Client: My target is an HTH AsnC-type domain-containing protein from Bacillales. The site spans a helix, a strand and nearby loops.

The target sequence is: MDQIDLQILELLKHNARISFSELGRKVNMTQPAVSERVKRLEEKGVITGYRAVLSPDKMGKGVTAFILIQASHCDRLTAFAKQSQEVAEIYQVSGLYNFLMKIETASMKSLETFIYQCSEYGHTTTMTVLSIPLDQQA

My starting design, an 84-residue minibinder, is: SRELRRVLRKFAELKREFAQLKERAKDHPKLVRKIAHKIADIERIGAEVDRALAAGDLKDAAQVLAHFEMLISVLRRIVNKGLA

This is the structural model for those sequences.
């Protein structure tokens, strides 16, 4: 992966809707040459996909929390989490807890219900998000 | 201020409920062990409310109080189920 590829990736990271014509101008390449480089980056899995970045607040999910859990049955917790619309991310981690979940939910009441359900899988500790001083995806 | 009085009143109310829930569970050793981790979490969050109030940061105090309230609601459901 060369310096031109890194430039392309940085530009796409900030604006995935940039035209290949404009992208080519910014990296001093023809549109077909840039298009071939982007296609190769996709085929190699360097670019894994394109997605809209959505506002949780405007989707009615204005409460964000992180839940650490020491789960006794990892497969059951994972299956539960995958079926929940409120679980944005789940990670298996090392340390005192073995799972970390990011929750985006409508209210403190819906968060309460979710945490109560999680208590069937193990001990939980919850951290509610008060503010986001840095948000690279916004 | 009106918001400060609301926060203080709600916090006092919740602390009383928290004490009641601990009292209800005290003679049930399996339940006490089950909730000990959550009790410690609630105590930590209560200390955060105290610190925010002492700092004069009413916005933070109100947000942390909402967390405190939510955890007490979780504890209430666990205790009620455990005593049923």
């Amino acid at each position: 992966m060369d310096q031109i590829d890194l430039q392309i990736l940085e530009l796409l990271k900030h604006n995935a809707r940039i035209s290949f014509s404009e992208l080519g101008r910014k990296v001093n390449m023809t549109q077909p040459a840039v298009s071939e480089r982007v296609k190769r980056l996709e085929e190699k899995g360097v670019i894994t996909g394109y997605r809209a970045v959505l506002s949780p607040d405007k989707m009615g999910k204005g409460v964000t929390a992180f839940i650490l859990i020491q789960a006794s049955h990892c497969d059951r917790l994972t299956a539960f989490a995958k079926q929940s619309q409120e679980v944005a991310e789940i990670y298996q981690v090392s340390g005192l807890y073995n799972f970390l979940m990011k929750i985006e939910t409508a209210s403190m009441k819906s968060l309460e219900t979710f945490i109560y359900q999680c208590s069937e899988y193990g001990h939980t500790t919850t951290m509610t998000v008060l503010s986001i001083p840095l948000d690279q995806q916004a | 201020s009106r918001e400060l009085r609301r926060v203080l009143r709600k916090f006092a109310e919740l602390k009383r409920e928290f004490a009641q829930l601990k009292e209800r569970a005290k003679d049930h050793p399996k339940l006490v062990r089950k909730i000990a981790h959550k009790i410690a979490d609630i105590e930590r969050i209560g200390a955060e409310v105290d610190r925010a109030l002492a700092a004069g940061d009413l916005k933070d105090a109100a947000q942390v109080l909402a967390h405190f309230e939510m955890l007490i609601s979780v504890l209430r459901r666990i205790v009620n189920k455990g005593l049923a």

Consultant: The binder's second helix lies against the target's strand, while its third reaches both strand and helix. Every structure and outcome here is a computed prediction, with no binding measurement behind it.

Client: In the first round, is the binder improved by glutamate in place of Asp41, on its second helix?

Consultant: It appears so, with a large predicted gain, and this becomes the working design, the basis for further mutations and comparisons. Asp41 rests against the target's Thr125 and hydrogen-bonds to it. Glu41 still rests there but bonds instead to the backbone of target Thr126. The charge is unchanged, so the benefit probably comes from the extra carbon's reach.

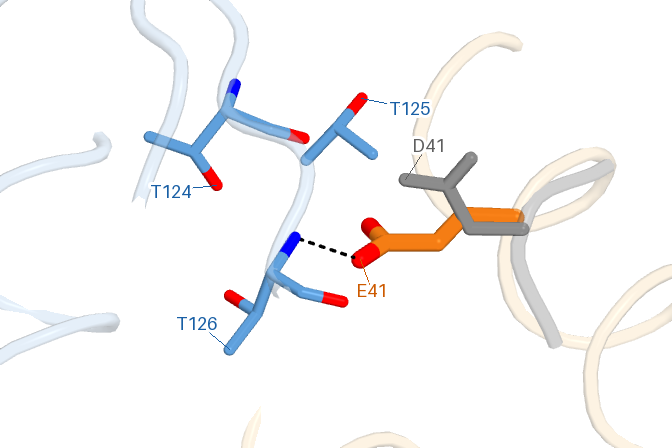
Glutamate (orange) replaces Asp41 (gray) beside target Thr124, Thr125 and Thr126 (blue). Each close-up shows one of several predicted models, with close polar atoms joined by dashes; the text follows the consensus of the predictions, so the two can differ.

Client: Could leucine in place of Lys38, with serine in place of His67, cost the binder some of its grip?

Consultant: Yes, the predicted grip loosens, so neither is kept. On the second helix, Lys38 hydrogen-bonds to target Thr124 at both side chain and backbone, whereas leucine finds no lasting contact. On the third, serine retains His67's bond to target Thr128 but loses the close fit against it and the bond to Thr126's backbone. Either mutation could be responsible.

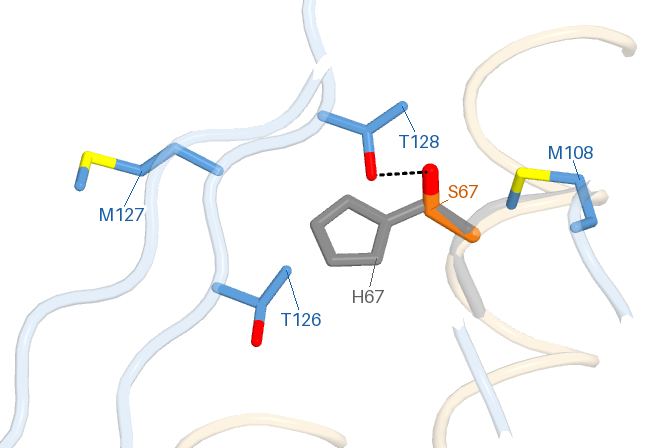
Serine replaces His67 near target Met108, Thr126, Met127 and Thr128.

Client: With asparagine in place of His37 and isoleucine in place of Glu41, does the variant bind more tightly than the working design?

Consultant: No, far less tightly by prediction, and we drop it. No reliable bound arrangement emerges, so I can only describe what is removed. In the working design, His37, on the second helix, lies against target Tyr97 and His123 and hydrogen-bonds to Tyr97 and the Thr124 backbone. Asparagine lacks that ring, and isoleucine's side chain cannot supply Glu41's hydrogen bond.

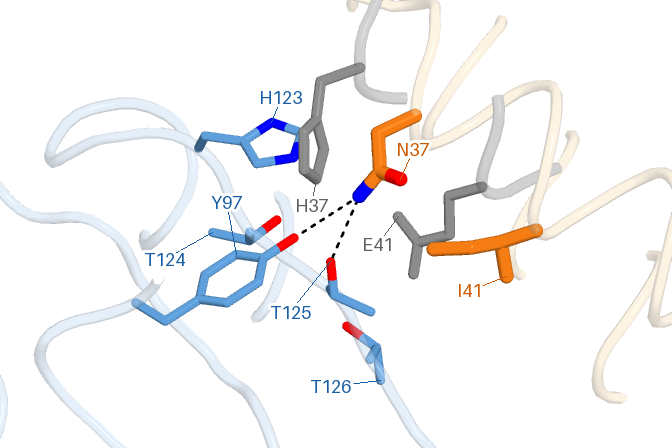
Asparagine and isoleucine replace His37 and Glu41 near target Tyr97 and His123 through Thr126.

Client: How does a variant with arginine in place of Lys38 and glutamine in place of Arg77 fare against the target?

Consultant: It is predicted to fare far worse, so the working design stands. Arg77, on the third helix, forms a salt bridge with target Glu112, hydrogen-bonds to Thr113 and leans on Tyr116. Neutral glutamine cannot form that bridge, and the bulkier arginine at 38 may fit poorly at target Thr124. The variant's placement is too uncertain to confirm either idea.

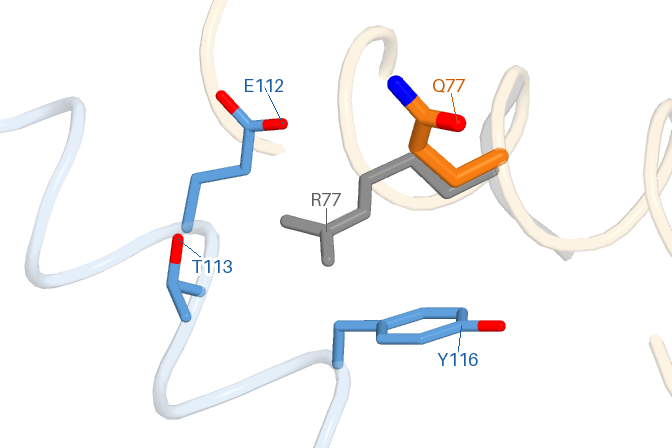
Glutamine replaces Arg77 near target Glu112, Thr113 and Tyr116, with the variant overlaid on the earlier design's pose.

Client: Is the binder improved by tyrosine in place of Arg77 alone?

Consultant: It appears not; predicted binding worsens greatly, and arginine stays. Tyrosine still meets target Tyr116, but the salt bridge to Glu112 and the bond to Thr113 disappear, and the binder's Ile78 loses its own contact with Tyr116. Arginine does sit near a like charge, target Lys109, but its favorable contacts seem to outweigh any repulsion.

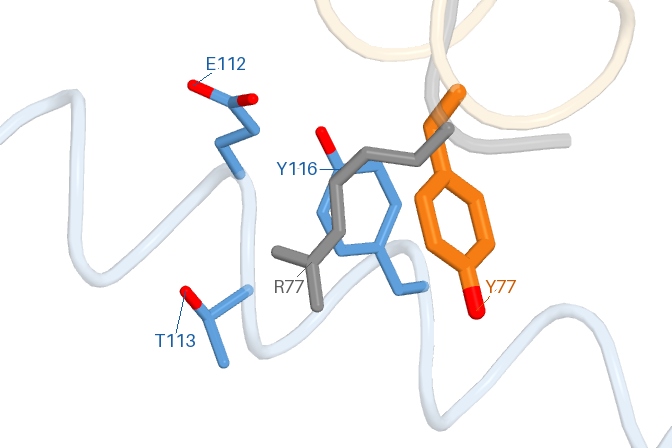
Tyrosine replaces Arg77 beside target Glu112, Thr113 and Tyr116.

Client: Could leucine in place of Met70 and alanine in place of Val74 weaken the binder's hold?

Consultant: Yes, the modelled hold loosens sharply, and both are set aside. These third-helix residues cover the target's helix: Met70 nestles among Met108, Leu111, Glu112 and Ile115, and Val74 touches the latter two. Branched leucine and small alanine may fill this largely hydrophobic patch poorly, although the variant yields no trustworthy complex to inspect.

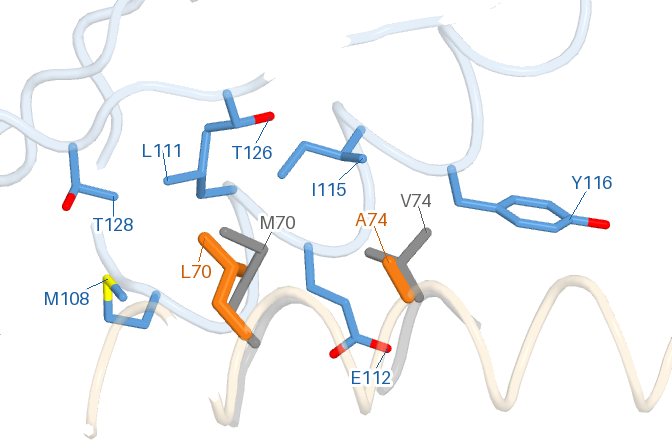
Leucine and alanine replace Met70 and Val74 near target Met108, Leu111, Glu112 and Ile115.

Client: Does a variant with serine in place of Glu41 and methionine in place of His67 bind more tightly than the working design?

Consultant: No, it is expected to bind far less tightly, so we leave it. Glu41 and His67 both hydrogen-bond to the backbone of target Thr126, from different helices. The new contacts are uncertain, but serine is probably too short for that job, and methionine is a poor hydrogen-bonding partner.

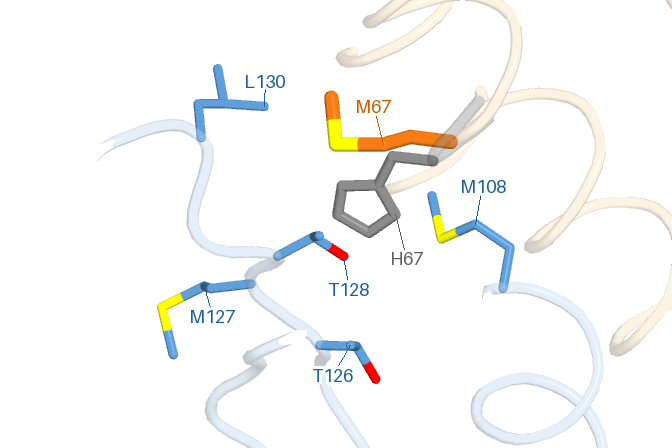
Methionine replaces His67 near target Met108, Thr126, Thr128 and Leu130.

Client: Briefly, how does the binder fare with phenylalanine in place of Val64 and valine in place of Ser73?

Consultant: It fares worse in the prediction, and neither third-helix mutation carries forward. Phenylalanine settles against target Leu130, which Val64 only grazes, while valine at 73 sits against target Glu112 as serine does. These contacts don't explain the decline.

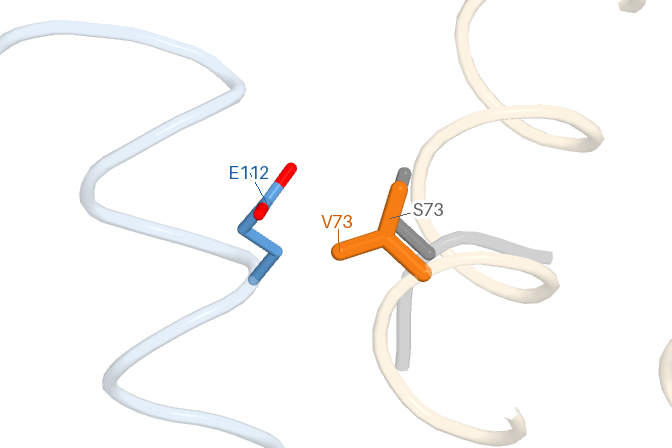
Valine replaces Ser73 beside target Glu112.

Client: Is the binder improved by lysine in place of Asp60 and asparagine in place of Ser73?

Consultant: It appears so; predicted binding strengthens, and both join Glu41 in the working design. On the third helix, Asp60 has no consistent partner, whereas lysine lies against target Leu130, plausibly using its long hydrocarbon stem. Asparagine keeps serine's contact with target Glu112 and adds a hydrogen bond, a natural pairing of amide and carboxylate. This round cannot separate their contributions.

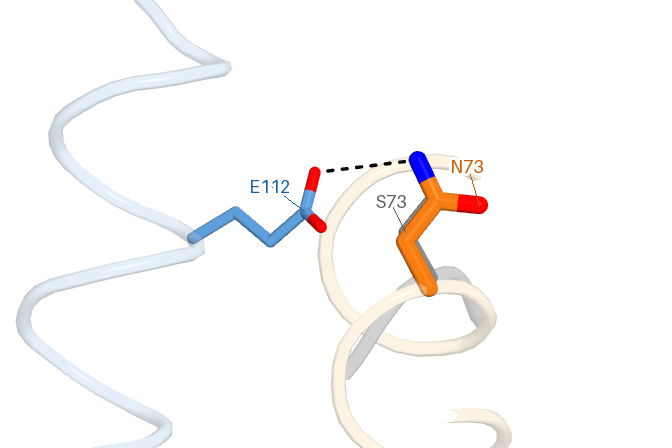
Asparagine replaces Ser73 beside target Glu112.

Client: Could tyrosine in place of Val74 and phenylalanine in place of Arg77 cost the binder some grip?

Consultant: Yes, the computed grip loosens greatly, so we keep neither. Compact Val74 fits against target Glu112 and Ile115, where tyrosine may be too bulky, and phenylalanine has no charge to replace Arg77's salt bridge. Without a dependable model of this complex, both explanations remain inferences.

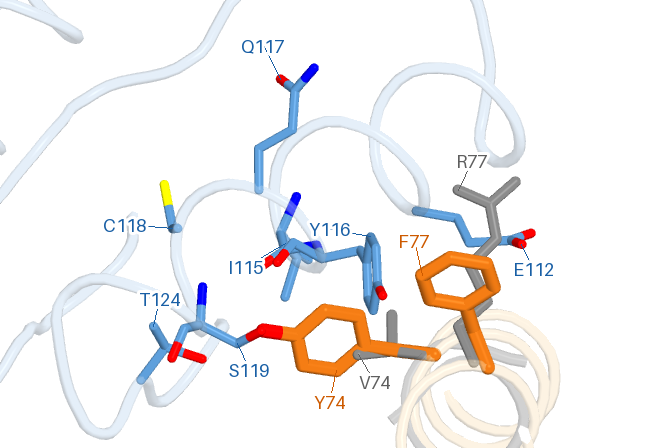
Tyrosine and phenylalanine replace Val74 and Arg77 near target Glu112, Ile115 and Tyr116, with the variant overlaid on the earlier design's pose.

Client: With just isoleucine in place of Arg77, does the variant bind more tightly than the working design?

Consultant: No, far less tightly according to the prediction, and arginine remains. Isoleucine preserves the contact with target Tyr116 but gives up the bridge to Glu112. The binder's Lys81 gains a hydrogen bond to Tyr116, yet across the interface its His37 loses the bond to target Tyr97, and both His37 and Lys38 lose theirs to the target's Thr124 backbone. This suggests Arg77 helps seat the whole binder.

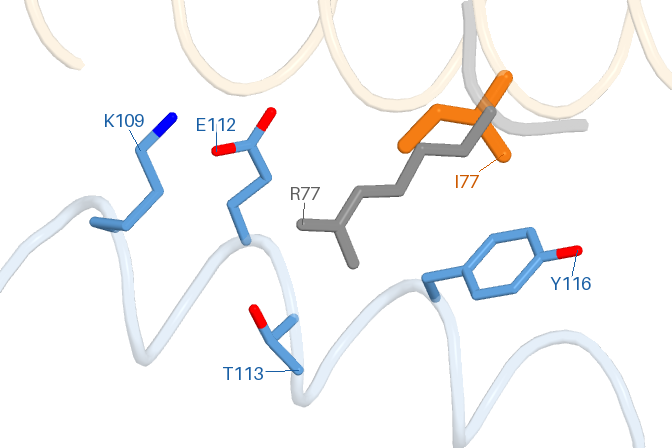
Isoleucine replaces Arg77 near target Lys109, Glu112, Thr113 and Tyr116.

Client: How does tryptophan in place of Arg33 fare compared with the working design?

Consultant: About equally, by prediction, so it is not adopted. Arg33, on the second helix, only brushes target His123, and tryptophan makes no persistent contact. The position seems too peripheral for a large ring to add anything.

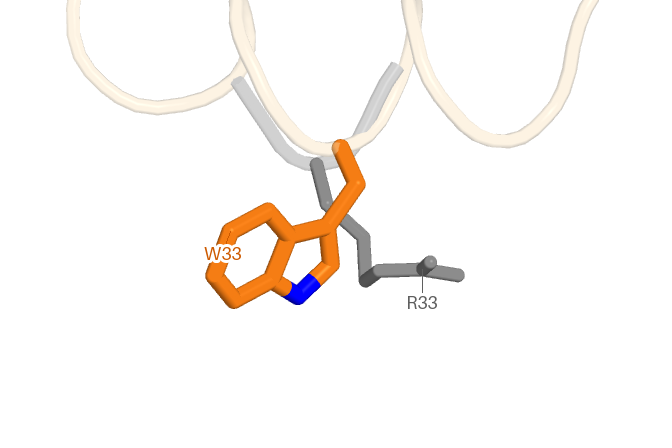
Tryptophan replaces Arg33, with no target residue near enough to be drawn.

Client: Is the binder improved by histidine in place of Arg77 and valine in place of Ile78?

Consultant: It appears not; modelled binding worsens a great deal, and both are discarded. Both positions still touch target Tyr116, and histidine even hydrogen-bonds to it, but the salt bridge to Glu112 is gone. That loss is the likely cause, given the single mutations at 77, though the smaller valine may contribute.

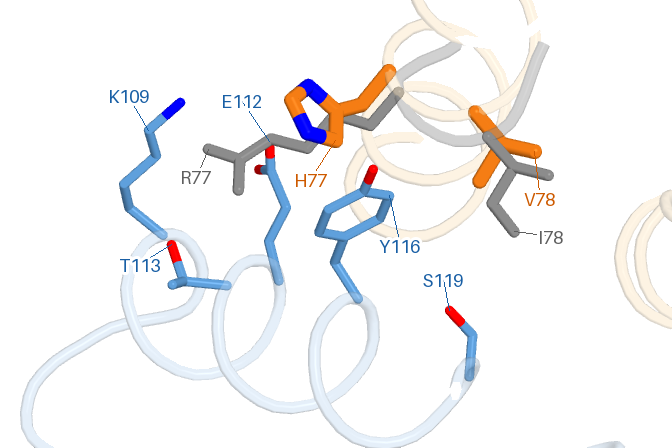
Histidine and valine replace Arg77 and Ile78 near target Glu112, Thr113, Tyr116 and Ser119.

Client: Could valine in place of Gln63 and tyrosine in place of Met70 loosen the binder's grip?

Consultant: Yes, the predicted grip is far weaker, leaving the working design unchanged. Gln63, on the third helix, rests on target Leu130 and hydrogen-bonds to its backbone, a bond valine's side chain cannot make. Tyrosine's rigid ring may also crowd the patch that flexible Met70 occupies. Where this variant would sit is unclear.

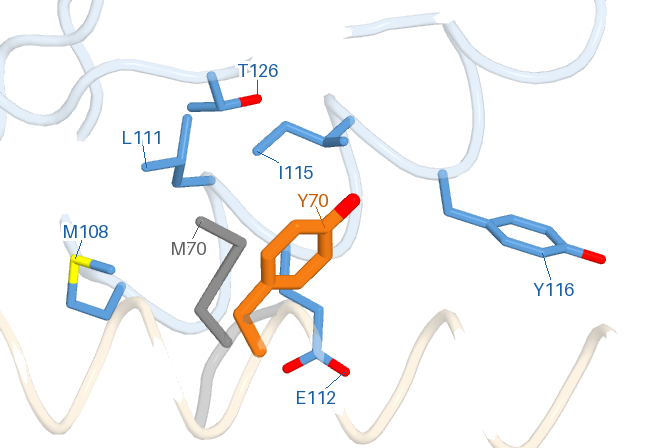
Tyrosine replaces Met70 near target Met108, Leu111, Glu112 and Ile115.

Client: Does a variant with serine in place of Glu41 and lysine in place of Asn73 bind more tightly than the working design?

Consultant: No, it is predicted to bind far less tightly and is not kept. Serine only skims target Thr124 and Thr125, losing glutamate's bond to the Thr126 backbone. Lysine touches target Glu112 but loses asparagine's hydrogen bond and forms no salt bridge, despite the opposite charges. The result fits a need for reach at 41, without isolating it.

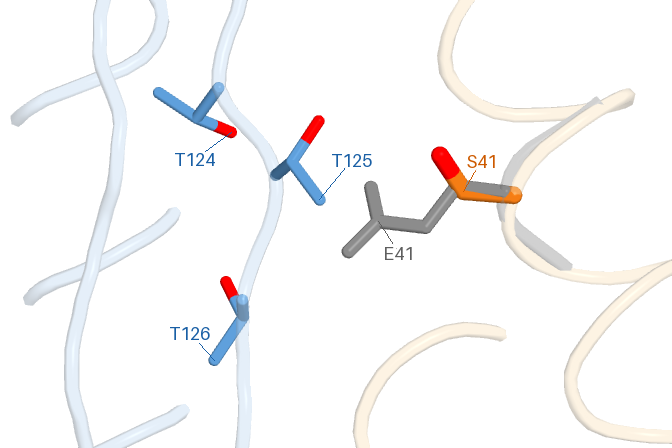
Serine replaces Glu41 beside target Thr124, Thr125 and Thr126.

Client: How does the binder fare with asparagine in place of His67 and tyrosine in place of Val74?

Consultant: Far worse in the prediction, so the working design holds. Asparagine can hydrogen-bond, but may not span target Thr126 and Thr128 as histidine does, and tyrosine may again be too large for valine's spot on the target's helix. No convincing complex emerges to distinguish these possibilities.

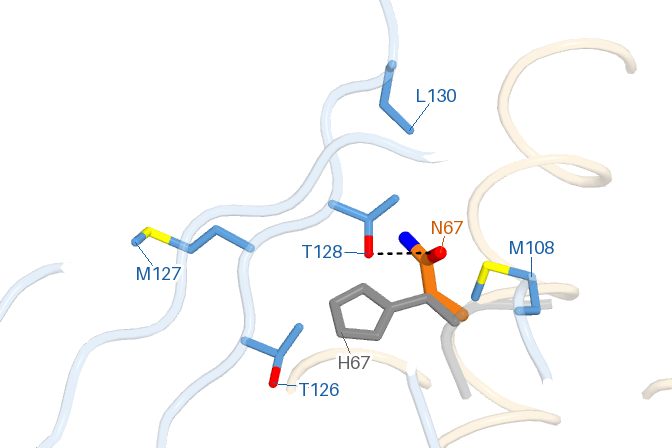
Asparagine replaces His67 near target Met108, Thr126, Thr128 and Leu130.

Client: Is the binder improved by isoleucine in place of Val49 and glycine in place of Asn73?

Consultant: It appears so; predicted binding improves, and both enter the working design. Position 49, on the second helix, has no stable target contact with either residue. Glycine gives up asparagine's hydrogen bond and scarcely reaches target Glu112. The contacts don't account for the gain, and neither mutation can be credited alone, but that bond seems dispensable.

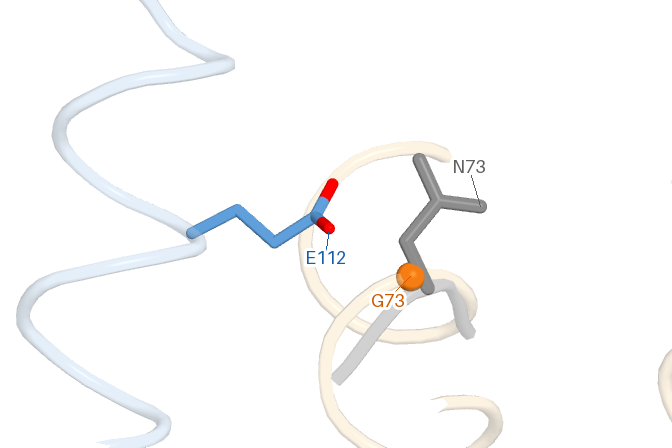
Glycine replaces Asn73 beside target Glu112.

Client: Which design is best overall?

Consultant: That last one, which is predicted to bind far better than the start. It carries glutamate in place of Asp41, isoleucine in place of Val49, lysine in place of Asp60 and glycine in place of Ser73.

Its sequence is: SRELRRVLRKFAELKREFAQLKERAKDHPKLVRKIAHKIAEIERIGAEIDRALAAGDLKKAAQVLAHFEMLIGVLRRIVNKGLA

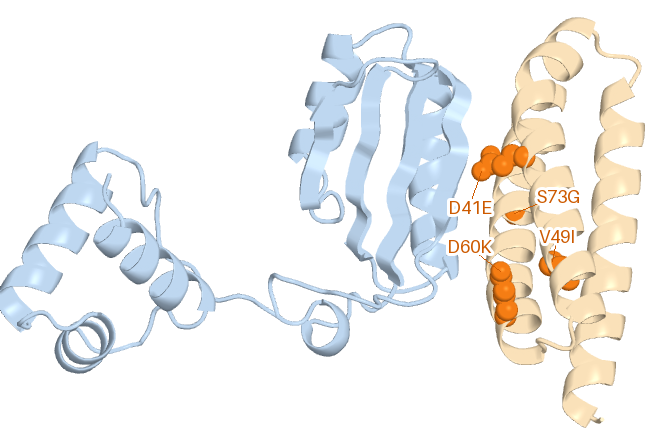
The whole final complex shows the target in pale blue and the binder in pale orange, with side chains that differ from the start as orange spheres.

Client: So what does this target want from a binder?

Consultant: Along the target's strand, the predictions favor polar side chains that reach its backbone. Glutamate at binder position 41 is the clearest case, far outperforming the shorter aspartate. His37 and Lys38 bond to target Thr124, His67 to target Thr126 and Thr128, and Gln63 to target Leu130 just beyond the strand, where Lys60 also rests. Support for those choices comes only from paired mutations.

On the target's helix, they favor flexible, hydrophobic methionine at binder position 70, compact valine at 74, and isoleucine at 78 against target Tyr116. Arginine at 77 has the firmest support here, probably because it pairs with target Glu112 while also lying on Tyr116.

They argue against removing that arginine and, more tentatively, against putting tyrosine at 70 or 74 or making the strand's partners short or nonpolar. Position 33 seems to matter little, and 73 can do without a side chain. Added contact alone is no guarantee: the favored designs keep the strand's hydrogen bonds, the hydrophobic patch and the salt bridge together.